# Designing a minibinder against a DUF6036 protein

A tryptophan sits on a strand of the target, a DUF6036 domain-containing protein from Bacteroidota, near a stretch of loop and short helix. A 63-residue minibinder lays its third strand alongside that strand. All structures and binding outcomes here are computed, not measured.

Target sequence: MDILDEGILNLWKNLHDYNVKYIMVGGFATNLHGFSRTTDDCDIWIEDTPANRNNLRTALEKNEGLDFSAVERMEFVPGWSSIQLQSGLSLDIMTYLKGFPQEAFENCYNQASEALLYDLTIRFLQLNHLIEAKKQTGRPKDLIDVIELEKIQKGNV

Starting binder: RKRTKEEAEELVEDYVKELKEEIRKGKSDILSVNIYFDEEENAFFLEIYLEGGVSITFRWEVQ

Each variant mutates the working design, the best binder so far.

## The helix and the pairing strand

The first variant is Tyr15Arg+Val54Thr. The binder's helical Tyr15 packs on target Met74 and hydrogen-bonds to the Glu75 backbone, while Val54, on the third strand, lies against target Leu66, Phe68 and Gln86. Were the binder to take on both mutations, the predicted result would be a large loss of binding. No reliable bound arrangement emerges. Both positions become more polar, which may disfavor burial against hydrophobic partners.

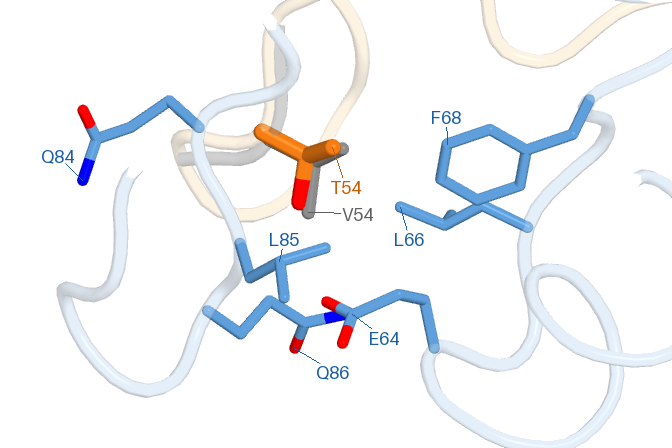
Val54Thr near target Leu66, Phe68 and Gln86, with the old side chain gray, the new one orange and target residues blue. Dashes in these pictures mark polar contacts in a single prediction; the text goes by what most predictions agree on, which may be fewer bonds.

In Arg1Val+Trp60Tyr, the binder's terminal Arg1 starts out grazing target Val77, and Trp60 hydrogen-bonds to the target's Glu75 backbone. With this pair installed, the binder is predicted to be about equivalent. Val1 makes no lasting contact, and Tyr60 packs on target Met74, perhaps offsetting the lost bond.

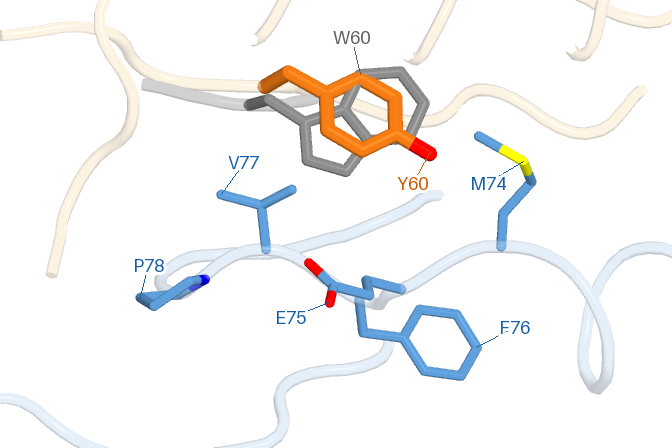
Trp60Tyr beside target Met74 and Glu75.

Next comes Leu19Phe+Ile48Val+Arg59Tyr. Binder Leu19 packs on target Met74, Ile48 brushes Ala70 and Met74, and Arg59 rests on target Trp80 while pairing with its backbone. Provided all three are present, the modelled hold loosens. Phe19 reaches target Ala70 and Met74, Val48 loses touch, and Tyr59 packs on and hydrogen-bonds to Trp80. Backbone bonds from binder positions 59 and 60 disappear, which may outweigh the added packing.

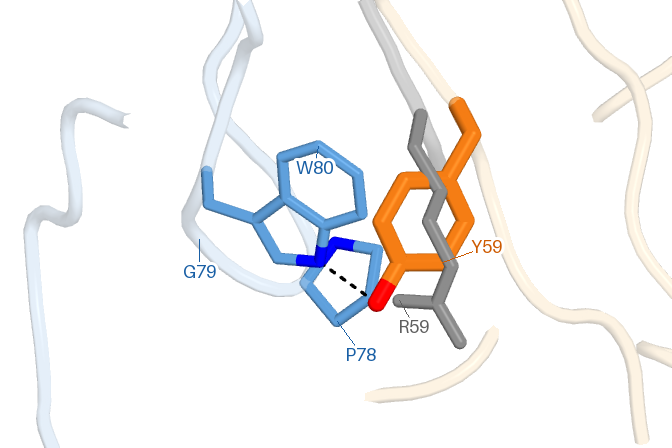
Arg59Tyr beside target Trp80.

Leu50Phe+Trp60Ala alters the binder's second-strand Leu50, which packs on target Leu66, and Trp60, bonded to the target's Glu75 backbone. Set against the working design, its predicted binding is inferior. Phe50 touches target Leu66 and Asp67, but Ala60 holds nothing. Binder Leu19 leaves target Met74 and Arg59 loses its backbone pairing, suggesting that the missing ring supported its neighbors.

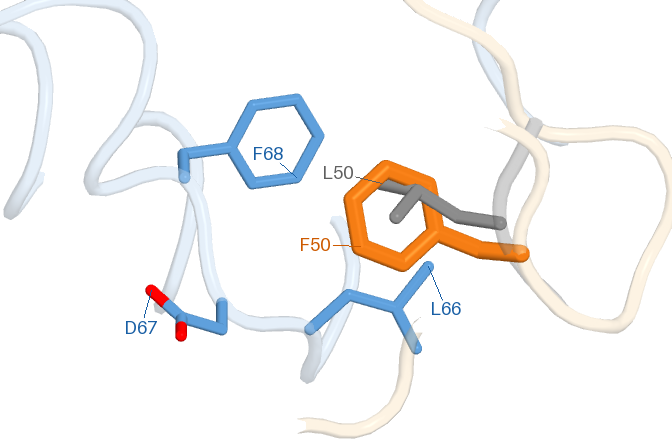
Leu50Phe near target Leu66 and Asp67.

## The loops flanking the site

Lys2Leu+Glu10Lys+Trp60Tyr changes binder Lys2, which rests on target Pro78, Glu10, which has no steady partner, and Trp60 with its bond to target Glu75. Under these mutations, computed binding is essentially unaffected. Leu2 still meets Pro78, Lys10 stays free, and Tyr60 keeps the backbone bond while packing on Glu75. The replacements appear to do much the same jobs.

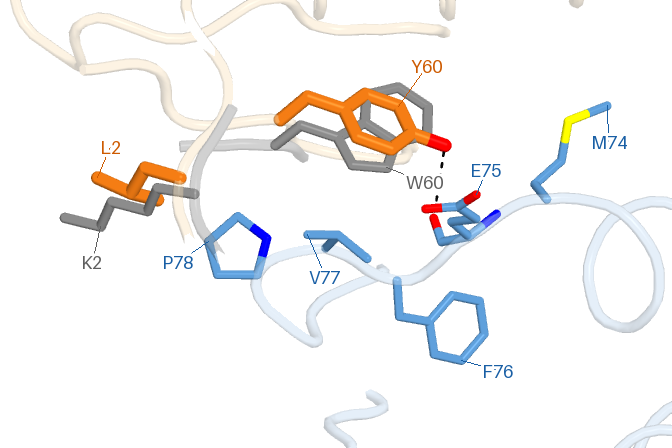
Trp60Tyr and Lys2Leu near target Glu75 and Pro78.

Gly52Lys+Trp60Tyr combines the same replacement of the Glu75-bonded tryptophan with one at the binder's loop Gly52, which only skims target Gln86. In this variant, the predicted interaction is strengthened. Lys52 packs on target Leu66 and Gln86, and Tyr60 bonds to and packs on Glu75, although binder Leu46 leaves target Met74. Since the earlier Tyr60 variants are neutral, lysine's long aliphatic stem is the likelier contributor, though it is never tested alone. Both mutations enter the working design.

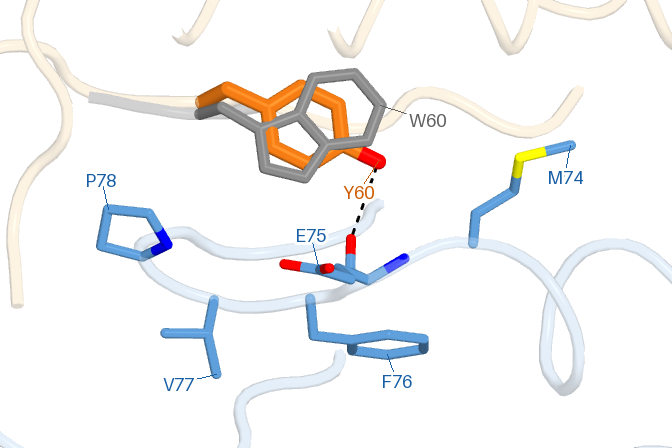
Trp60Tyr beside target Glu75 and Phe76.

Tyr15Phe+Lys52Trp replaces binder Tyr15, which holds target Met74 and the Glu75 backbone, and Lys52, which covers target Leu66 and Gln86. Were the binder to adopt this pair, a loss of binding would be expected. Trp52 keeps the same partners. Phe15 packs on target Arg73 and Met74 but has no hydroxyl to bond with Glu75. Binder Tyr60 also shifts from Glu75 to Met74, and Leu19 disengages, so the hydroxyl may help organize this region.

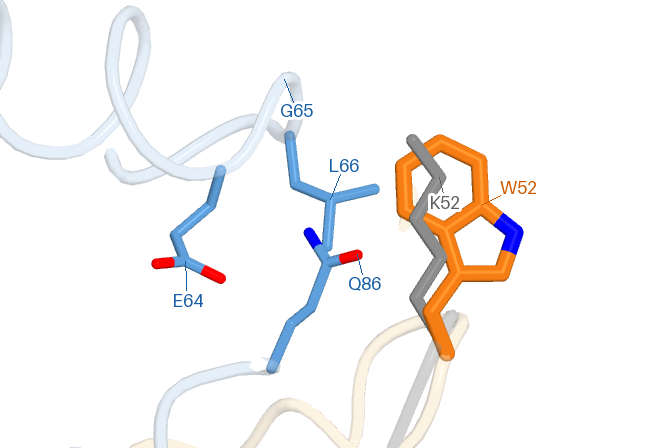
Lys52Trp near target Leu66 and Gln86.

## The target's arginine and tryptophan

Glu18Asp+Glu22Phe changes the binder's helical glutamates that form salt bridges with target Arg73. With these installed, the binder is predicted to be inferior. Asp18 keeps its bridge, whereas Phe22 merely brushes target Ser69. Giving up a charge pair for so little packing is the probable cost.

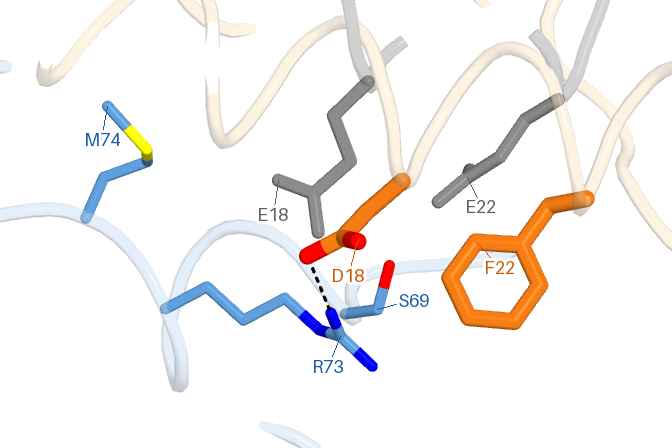
Glu22Phe and Glu18Asp near target Ser69 and Arg73.

Glu22Asp+Arg59His starts from binder Glu22 bridging to target Arg73 and Arg59 now only packing on target Trp80. Provided both mutations are present, the computed hold tightens. Asp22 preserves the bridge, while His59 packs on Trp80, hydrogen-bonds to it and restores backbone pairing. Binder Glu61 gains a bond to target Tyr96, and Lys2 packs on Pro78. A compact polar ring may let the strands settle together, though the aspartate could contribute too. Both are carried forward.

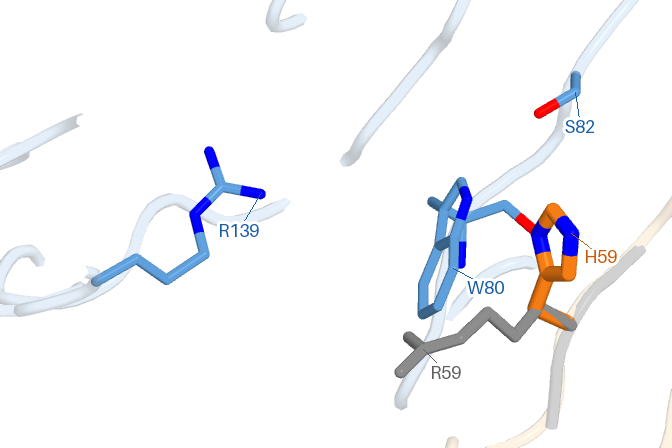
Arg59His near target Trp80, Ser82 and Arg139.

## Both ends of the strand pairing

Tyr15Leu+Val54Leu revisits binder Tyr15, on target Met74 and Glu75, and Val54, on target Leu66, Phe68 and Gln86. Compared with the working design, its predicted binding is far inferior. The model finds no dependable placement, so hydrophobicity alone seems insufficient. Leucine lacks both tyrosine's hydrogen-bonding ring and valine's strand-favoring branch, and either absence could matter.

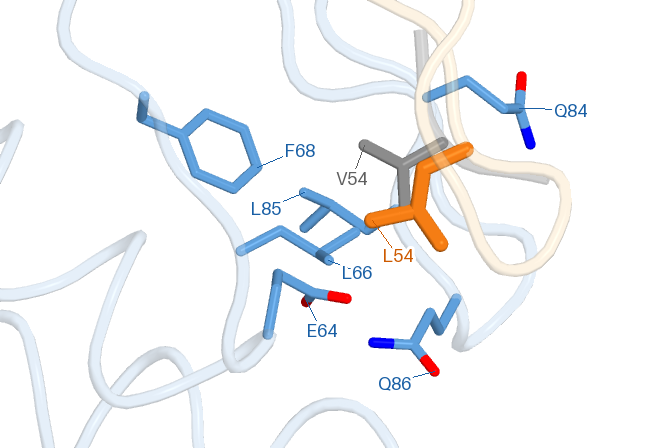
Val54Leu near target Leu66, Phe68 and Gln86.

In Ile48Phe+His59Leu+Glu61Met, binder Ile48 starts out skimming target Ala70, and His59 bonds to and packs on target Trp80. Glu61 pairs with the target's Pro78 backbone, touches Trp80 and bonds to Tyr96. Under these mutations, modelled binding is much worse. Phe48 finds no steady partner, Leu59 packs on target Val77 and Trp80, and Met61 only grazes Glu75 and Val77. Other binder residues reach Trp80, but Tyr15 leaves target Met74. The hydrogen bonds at positions 59 and 61 vanish, and nonpolar contact apparently cannot replace them.

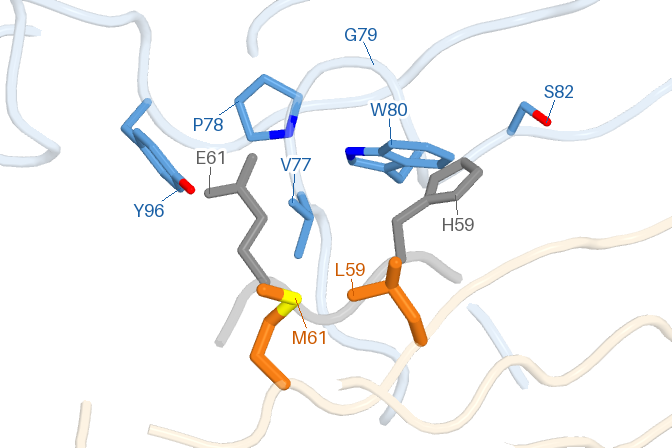
His59Leu and Glu61Met near target Pro78, Trp80 and Tyr96.

Val54Ser+Tyr60Phe changes binder Val54, packed on target Leu66, Phe68 and Gln86, and Tyr60, which holds target Glu75. In this variant, the predicted interaction is weakened. Ser54 trades its packing for a hydrogen bond to target Glu64, and Phe60 hardly contacts Glu75 and Pro78. Binder Leu50 reaches target Phe68, but this probably cannot repay the lost packing and backbone bond.

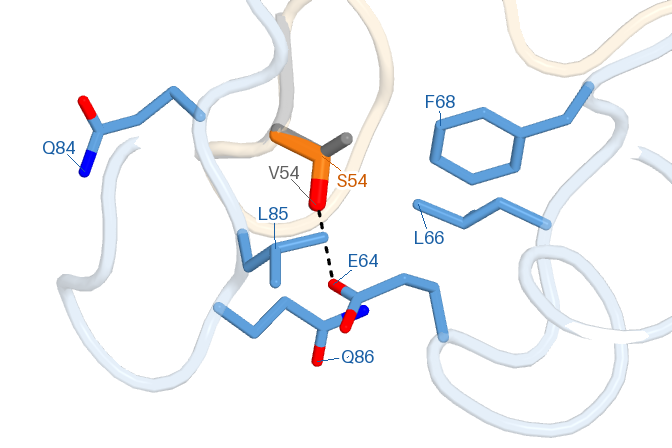
Val54Ser near target Glu64, Leu66 and Phe68.

## The core and rim of the interface

Leu11Met+Ala43Leu+Phe45Asn involves the binder's helical Leu11, which grazes target Glu75, and second-strand Ala43 and Phe45, which have no steady target contact. Were the binder to take on all three, the expected result would be improved binding. Met11 packs on Glu75 and Leu43 on target Trp80, while Asn45 stays free. Binder His59 exchanges one bond to the Trp80 backbone for one to target Ser82, Glu61 packs on Pro78, and Arg3 loses its Glu75 bridge. Longer side chains plausibly fill gaps at the rim, though none is tested separately. All three join the working design.

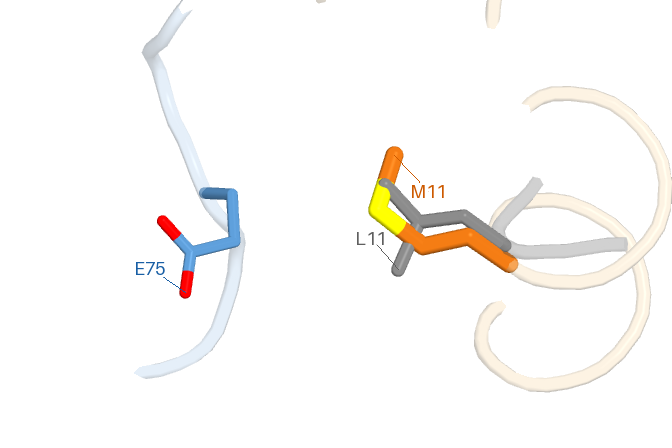
Leu11Met beside target Glu75.

Glu40Lys+Phe58Trp changes the binder's loop Glu40, without a steady partner, and Phe58, which sits against target Ala70, Met74, Phe76 and Ser81. With this pair installed, the binder is predicted to be roughly equivalent. Lys40 stays free, and Trp58 gains target Val71 and Glu75 but leaves Ala70. The larger ring seems mainly to redistribute packing.

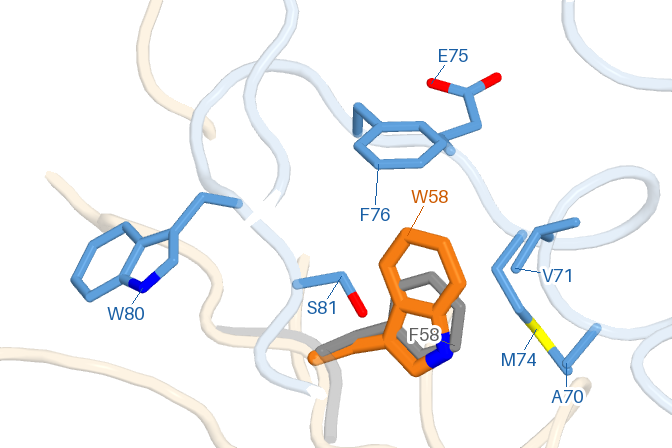
Phe58Trp among target Val71, Met74, Phe76 and Ser81.

Arg24Glu+Phe58Trp again replaces the phenylalanine in that pocket, now along with the binder's helical Arg24, which has no lasting target contact. Provided both are present, the computed grip holds. Glu24 stays free, and Trp58 touches target Ala70, Val71, Met74 and Ser81 but not Phe76. The pocket appears to accept either ring.

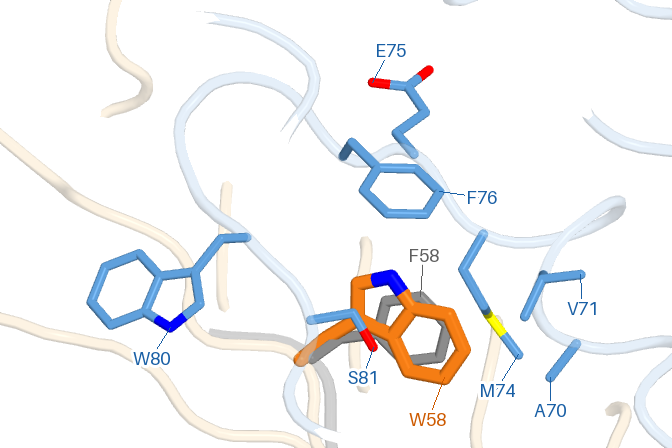
Phe58Trp among target Ala70, Val71, Met74 and Ser81.

Lys25Ser+Glu51Lys alters binder Lys25, which has no steady partner, and Glu51, which brushes target Leu66. Set against the working design, its predicted binding is indistinguishable. Ser25 remains free and Lys51 scarcely meets Leu66, so both positions are probably too peripheral for charge to matter much.

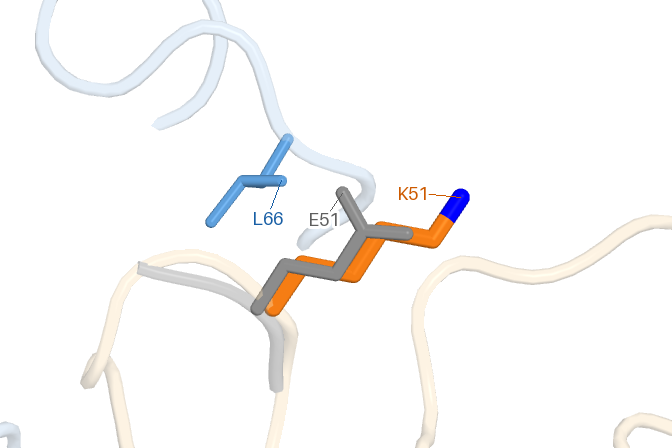
Glu51Lys near target Leu66.

## The whole interface

The best design carries Leu11Met+Glu22Asp+Ala43Leu+Phe45Asn+Gly52Lys+Arg59His+Trp60Tyr. It is predicted to bind far better than the start, with a confidently modelled interface.

Final binder: RKRTKEEAEEMVEDYVKELKEDIRKGKSDILSVNIYFDEEENLFNLEIYLEKGVSITFHYEVQ

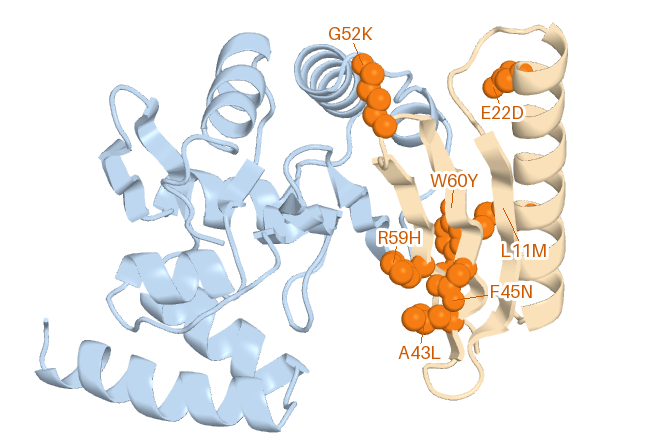
The final complex, with the target pale blue, the binder pale orange and side chains that differ from the start as orange spheres.

The predictions favor a binder strand whose residues 55, 57, 59 and 61 pair with the backbone of target Gln84, Ser82, Trp80 and Pro78. On the binder, Val54, Ile56 and an aromatic residue at 58 cover the target's hydrophobic surface from Leu66 and Phe68 to Met74, helped by Leu19, Leu50 and Lys52.

Around this core, the favored binder has Tyr15 and a tyrosine or tryptophan at 60, both able to hydrogen-bond to the target's Glu75 backbone. It offers an acid at 22 to target Arg73, His59 to Trp80 and Ser82, and Glu61 to Tyr96. Binder Met11 and Leu43 add packing on target Glu75 and Trp80.

Since mutations are always tested in groups, individual roles remain inferences. The predictions argue against stripping hydrogen-bonding side chains from binder positions 15, 60 and 61, putting leucine or tyrosine at 59, removing the charge at 22, or replacing Val54, especially together with Tyr15. Charge swaps away from the contact surface appear to offer little.